# Side-chain swaps in a minibinder against a Clostridium helix-turn-helix regulator

The target was a helix-turn-helix transcriptional regulator from Clostridium, or possibly one domain of it.

Target sequence: MWEGERMNKILKAARVQRNLTQRELCKIVGIGLNTLVKLEKGDYSTLKYPIMIKLSVALKKTPQELFFKE

Starting binder: SNLAGLSESERLAVFDAEPRTPLRDLAPGYGRKYGLTRRNARRFHRFLRRMGDGFSPKERKVYDRVVDDVMAEFRAAVKRAEAAAQ

Structure prediction before any mutation:
Amino acid sequence: MWEGERMNKILKAARVQRNLTQRELCKIVGIGLNTLVKLEKGDYSTLKYPIMIKLSVALKKTPQELFFKE
Amino acid sequence: SNLAGLSESERLAVFDAEPRTPLRDLAPGYGRKYGLTRRNARRFHRFLRRMGDGFSPKERKVYDRVVDDVMAEFRAAVKRAEAAAQ
Repeated sequence: MWEGERMNKILKAARVQRNLTQRELCKIVGIGLNTLVKLEKGDYSTLKYPIMIKLSVALKKTPQELFFKE
Repeated sequence: SNLAGLSESERLAVFDAEPRTPLRDLAPGYGRKYGLTRRNARRFHRFLRRMGDGFSPKERKVYDRVVDDVMAEFRAAVKRAEAAAQ
């Protein structure tokens, strides 16, 4: 269980900056929409290492920048 | 499954670009965001172990070794934070 009150603004901004909808990013990474919605809300309970790396590659940001930067 | 689908080039980029680096970089960020406490060390360790679910046995062995190293550093940082609070 995560402290779910902190939206992940960096993950969302990186996606929007690349002009990707949530569904488009999900197709690139190979995840369901609910998984990405959870990640953008700061809920990382379903995040797996390969998906973390695919997001990092797709969005051109390190995993630390995407998930654990303030 | 959620863990299938890294291409070989994506796997190589992850593991050949210093596979410890992506996980090691997470630890300072996690500590700054949530705090350097023993409770958060247990939560961080559980998170890192679950992220490795779905790896082949060979990949899992390498992944777990990196996780153990990262957690040793994180716990050392927790001890230093506890000492500084004395």

All structures and outcomes here were computed predictions, and none was checked by experiment.

## L6D + Y30I + R32H

In the binder's first helix, Y30 lay against target W2 and F68, and R32 grazed target Q64 and E70; loop residue L6 had no lasting contact. Compared with the starting design, this candidate showed a large loss of predicted affinity. No reliable complex emerged. Losing the Y30 ring may have mattered, but the swaps were not separated.

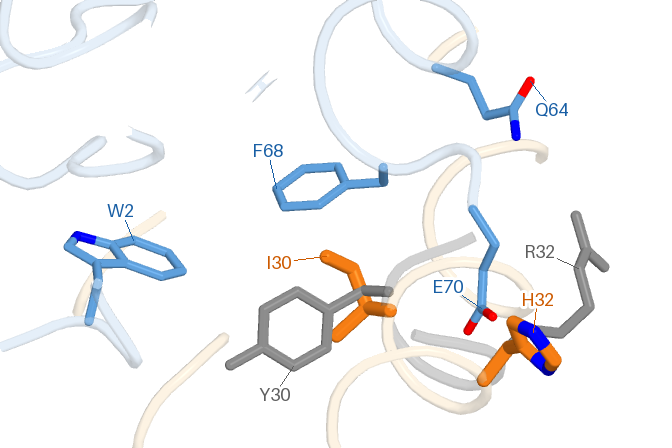
Y30I and R32H overlaid on the earlier pose near target W2, Q64, F68 and E70, with old side chains gray, new ones orange and target residues blue. The close-ups each come from a single predicted structure, whose polar contacts are dashed; the text follows the consensus of the predictions, so the two can differ.

## G29I

Binder G29, in the first helix, brushed target Q64 and F68. With G29I, the target was predicted to be held more weakly. The isoleucine reached F68, but the pose shifted. Binder L6, P22 and L26 gained contacts with target I53, P63 and W2, respectively, while L26 lost target M52 and P63, and Y30 lost F68. The branched side chain was probably too bulky here.

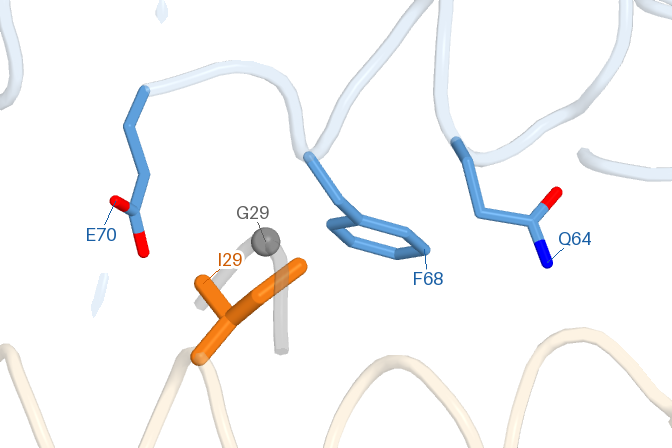
G29I beside target Q64, F68 and E70.

## G29A + K33R + F47M

Besides G29, this candidate changed binder K33, which touched target F68 and hydrogen-bonded to the F67 backbone, and second-helix F47, which met target W2, L47 and F68. When the swaps were introduced, predicted binding declined sharply. The binder had no dependable placement, leaving the cause unresolved.

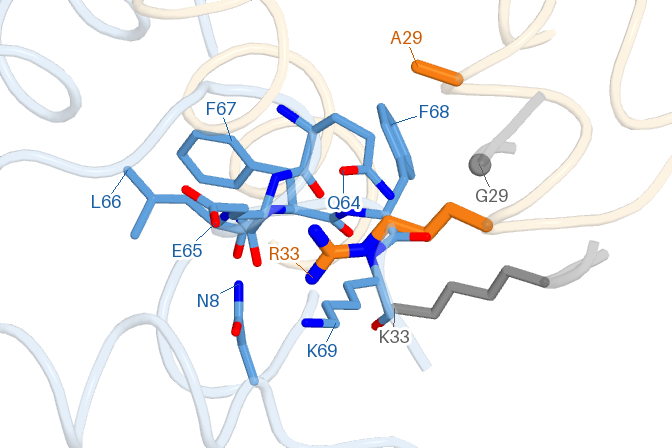
K33R and G29A overlaid on the earlier pose near target Q64, F67 and F68.

## L3K + K33L + D53H

Binder L3 skimmed target Y49, K33 bonded to the target backbone, and loop residue D53 formed a salt bridge with target K48. Against the best design so far, the candidate lost much of its predicted affinity. Its pose was uncertain. Removing the negative charge opposite K48 was one possible cause.

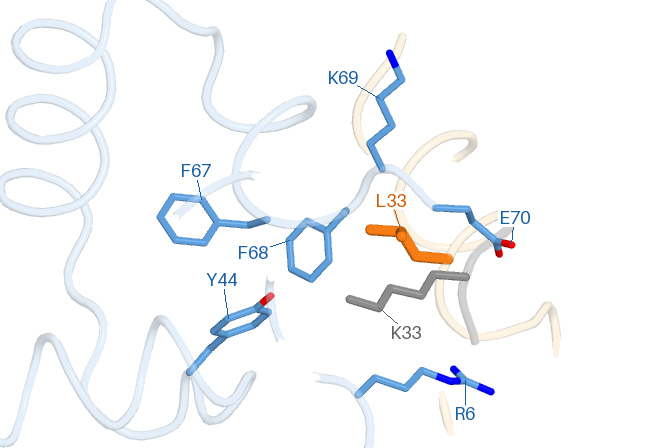
K33L overlaid on the earlier pose near target F67, F68 and E70.

## L3A + L23F + K33Y

Binder L23, in the first helix, rested on target Y49, which L3 only brushed; K33 lay by target F67 and F68. With these swaps, the modelled hold on the target was far weaker. No convincing arrangement appeared. Either new ring could have crowded the interface.

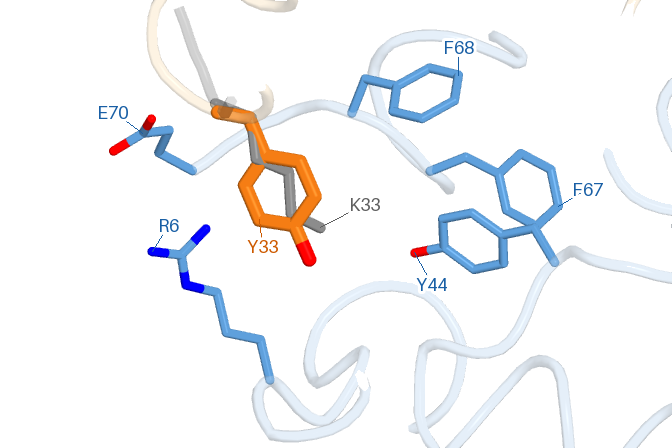
K33Y overlaid on the earlier pose near target Y44, F67 and F68.

## Y30F + K33M + R50E

Binder Y30 and K33 both touched target F68, and the backbone of second-helix R50 hydrogen-bonded to target K48. On making these swaps, computed binding fell steeply, with no trustworthy pose. They removed a hydroxyl and two positive charges and added a negative one, and the effects could not be told apart.

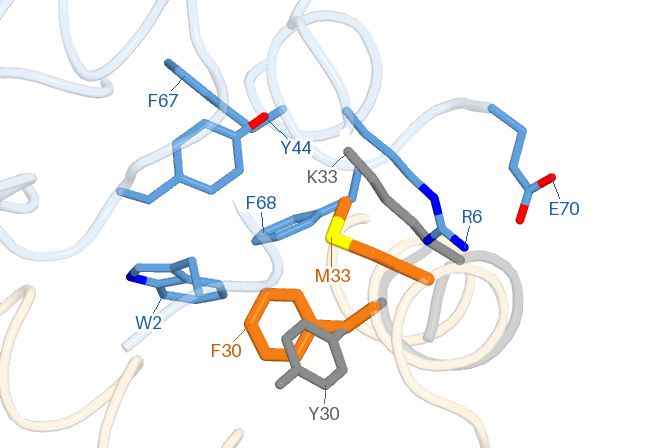
K33M and Y30F overlaid on the earlier pose near target W2, F67 and F68.

## F55M

Binder F55, in the loop after the second helix, leaned on target Y49 and P50. Relative to the best design so far, the binder carrying F55M gained predicted affinity. Methionine kept the Y49 contact and gave up P50. A flexible hydrophobic chain may have fitted the tyrosine more comfortably, though the contacts alone did not explain the gain. F55M was carried forward.

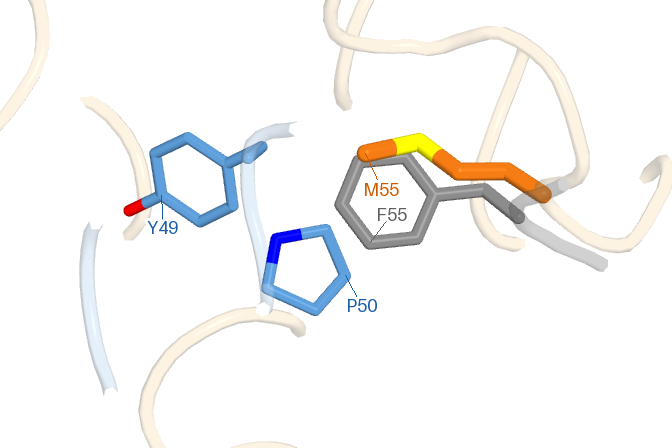
F55M beside target Y49 and P50.

## A4S + L23D + R32K

Binder A4 made no regular contact, L23 sat against target Y49, and R32 had only glancing contacts. With these swaps, the target was expected to be held much more weakly. The complex could not be placed reliably. A charged aspartate against the Y49 ring was a plausible cause, though it was not tested alone.

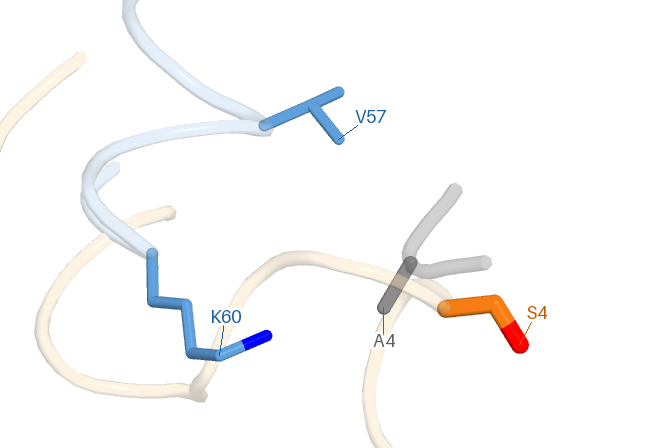
A4S overlaid on the earlier pose near target V57 and K60.

## L26K

Binder L26, in the first helix, nestled among target M52, P63, Q64 and F68. When lysine replaced it, predicted binding declined severely. No credible pose remained, probably because this largely hydrophobic patch offered little to offset burying a charge.

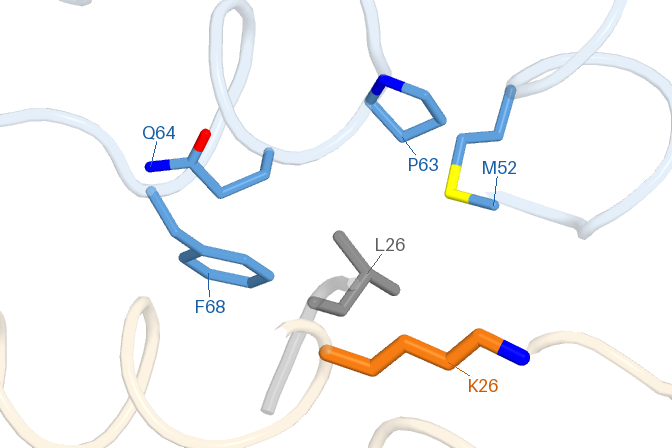
L26K overlaid on the earlier pose among target M52, P63, Q64 and F68.

## L3F + F15N + L23N

Binder L3 by now had no persistent contact, while first-helix F15 grazed target Y49 and L23 pressed against it. Compared with the best design so far, this candidate showed a large drop in computed affinity. Its placement was unresolved. The asparagines may have stripped hydrophobic cover from Y49.

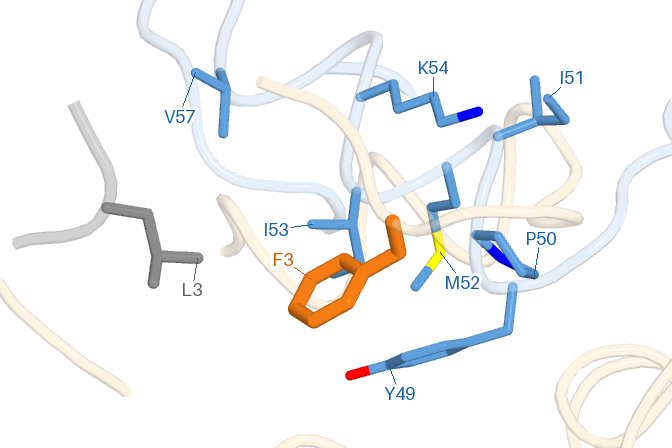
L3F overlaid on the earlier pose near target Y49, P50 and I53.

## Y34Q + F47Y + D53F

Binder Y34, in the first helix, touched target W2 and F68; F47 touched target L47 and F68; and D53 paired with target K48. With these swaps, the predicted grip was far weaker, and no dependable complex formed. Added polarity around F68 or loss of the salt bridge could each have contributed.

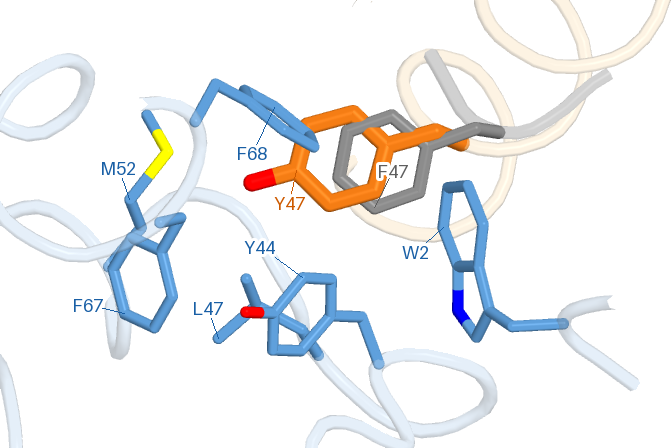
F47Y overlaid on the earlier pose near target Y44, L47 and F68.

## L26A

Binder L26 spanned the patch formed by target M52, P63, Q64 and F68. When alanine was introduced, modelled binding fell sharply. The pose became uncertain. Together with L26K, this suggested that the position needed both hydrophobic character and enough bulk to fill the space.

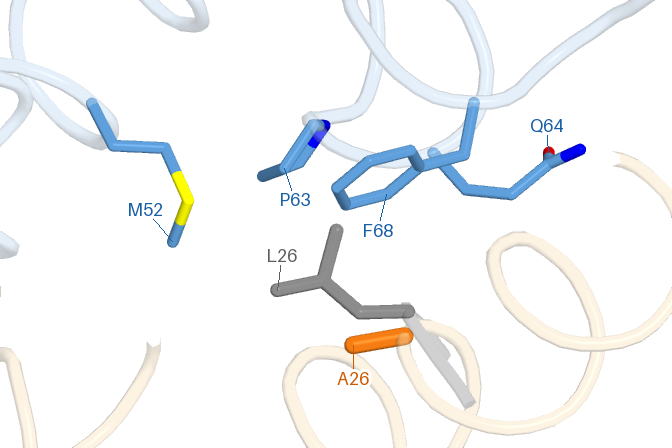
L26A overlaid on the earlier pose among target M52, P63, Q64 and F68.

## F15Y + L23F + Y34R

Binder F15 and L23 lay by target Y49, the former only loosely, and Y34 met target W2 and F68. Against the best design so far, the candidate showed a major loss of predicted affinity. It lacked a reliable pose. Extra bulk near Y49 and a new charge near F68 were both possible reasons.

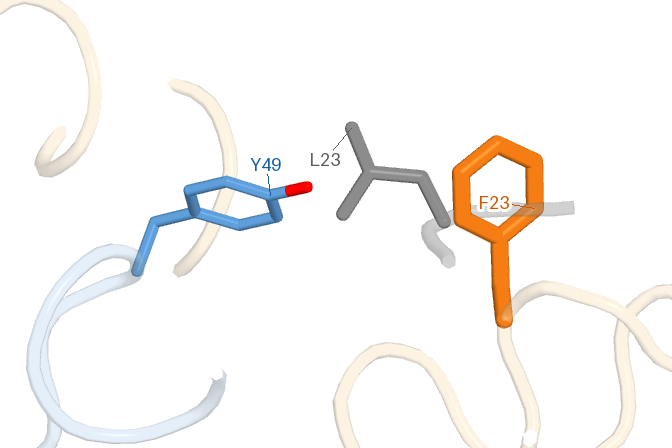
L23F overlaid on the earlier pose beside target Y49.

## M51F

Binder M51, in the second helix, lay along target L47, K48, Y49 and M52, with a backbone-to-backbone hydrogen bond to Y49. With M51F, the target was predicted to be held far more weakly. No well-defined complex remained. The rigid ring probably could not follow this surface as methionine had, and may have pushed the backbones apart.

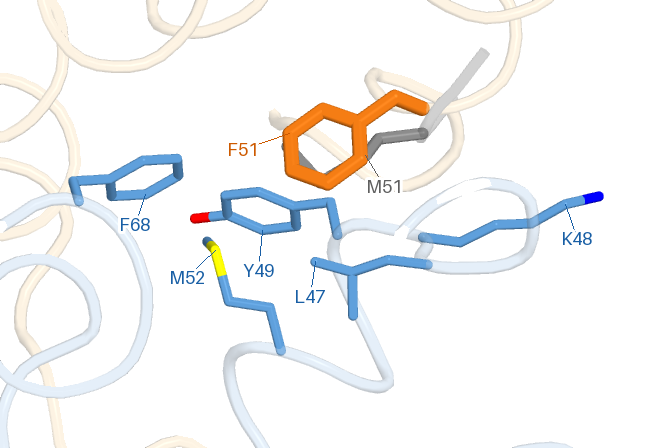
M51F among target L47, K48, Y49, M52 and F68.

## P22T + G29A + F47L

Binder P22, in the first helix, touched target Y49 and I53; G29 skimmed target Q64 and F68; and F47 met target L47 and F68. When these swaps were introduced, predicted binding improved, and all three were carried forward.

Binder T22 retained only Y49, and A29 made the same light contacts as glycine. The new leucine kept F68 and exchanged target L47 for Y44. Binder K33 lost its hydrogen bond to the F67 backbone, so that bond appeared dispensable. Replacing proline and glycine may have steadied the helix, or leucine may have fitted better, but no single swap could be credited.

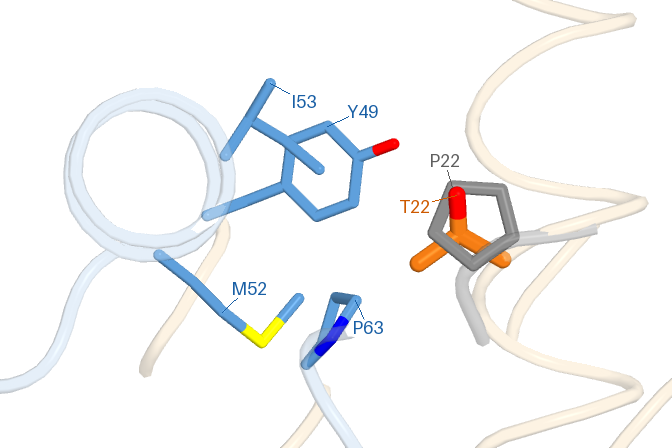
P22T near target Y49, M52, I53 and P63.

## L23F

Binder L23 still rested on target Y49. Compared with the best design so far, the binder carrying L23F alone showed a large loss of predicted affinity. It had no convincing pose, suggesting too little room for a ring. This swap might also have accounted for the earlier losses in candidates that contained it.

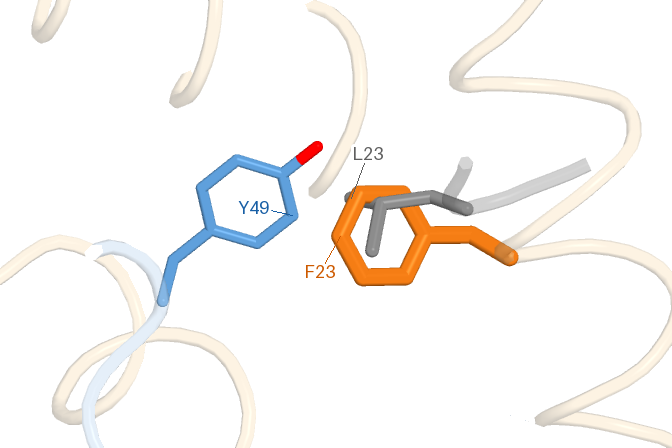
L23F beside target Y49.

## K33S + M51R + D53I

Binder K33 now touched target F68 and E70, M51 lay along target L47 through Y49 and M52, and D53 paired with target K48. With these swaps, the expected hold was much weaker. The placement was unreliable. Adding a positive charge near K48 while removing its acidic partner was a plausible, unisolated cause.

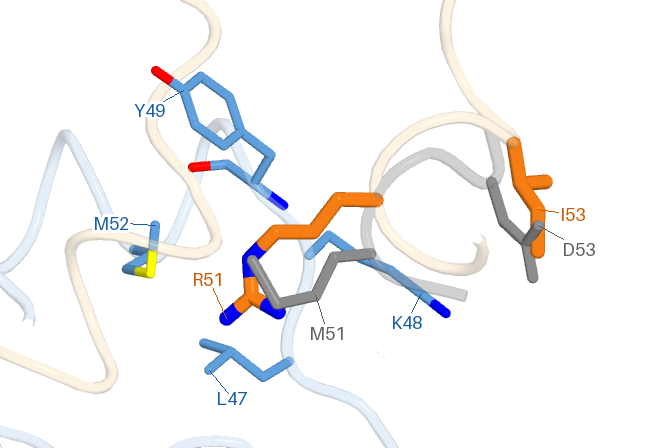
M51R and D53I overlaid on the earlier pose near target L47, K48, Y49 and M52.

## The final design

The best design overall carried P22T + G29A + F47L + F55M. It was predicted to bind far better than the start, with a confidently modelled interface.

Final binder: SNLAGLSESERLAVFDAEPRTTLRDLAPAYGRKYGLTRRNARRFHRLLRRMGDGMSPKERKVYDRVVDDVMAEFRAAVKRAEAAAQ

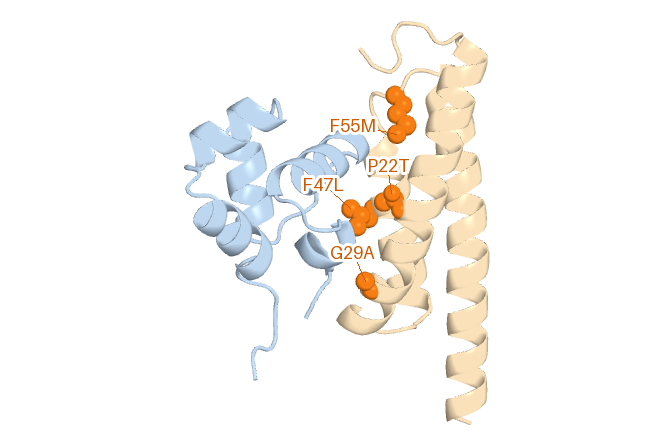
The final complex, with the target pale blue, the binder pale orange and the changed side chains as orange spheres.

## What the target wanted from a binder

The predictions favored hydrophobic cover around two target rings. Y49 was surrounded by binder P19, T22, L23, M51, M55 and Y63, and F68 by binder L26, Y30, K33, Y34 and L47.

Single swaps gave the firmest guidance. They favored leucine over phenylalanine at binder position 23, leucine over alanine or lysine at 26, and flexible methionine over phenylalanine at both 51 and 55. Position 29 appeared to need a small side chain: isoleucine displaced the pose, whereas alanine belonged to an improved design. Threonine at 22 and leucine at 47 were supported only as part of that same combination.

Polar anchors remained in the final model. Binder D53 formed a salt bridge with target K48, the binder's R50 and M51 backbones bonded to target K48 and Y49, and R50 also bonded to the target S45 backbone. Keeping an acid at 53, arginine at 50, lysine at 33 and the tyrosines at 30 and 34 was consistent with the predictions, although these were only ever changed alongside other residues. The changes most clearly disfavored were added bulk at 23, 29 or 51, and a charge or a cavity at 26.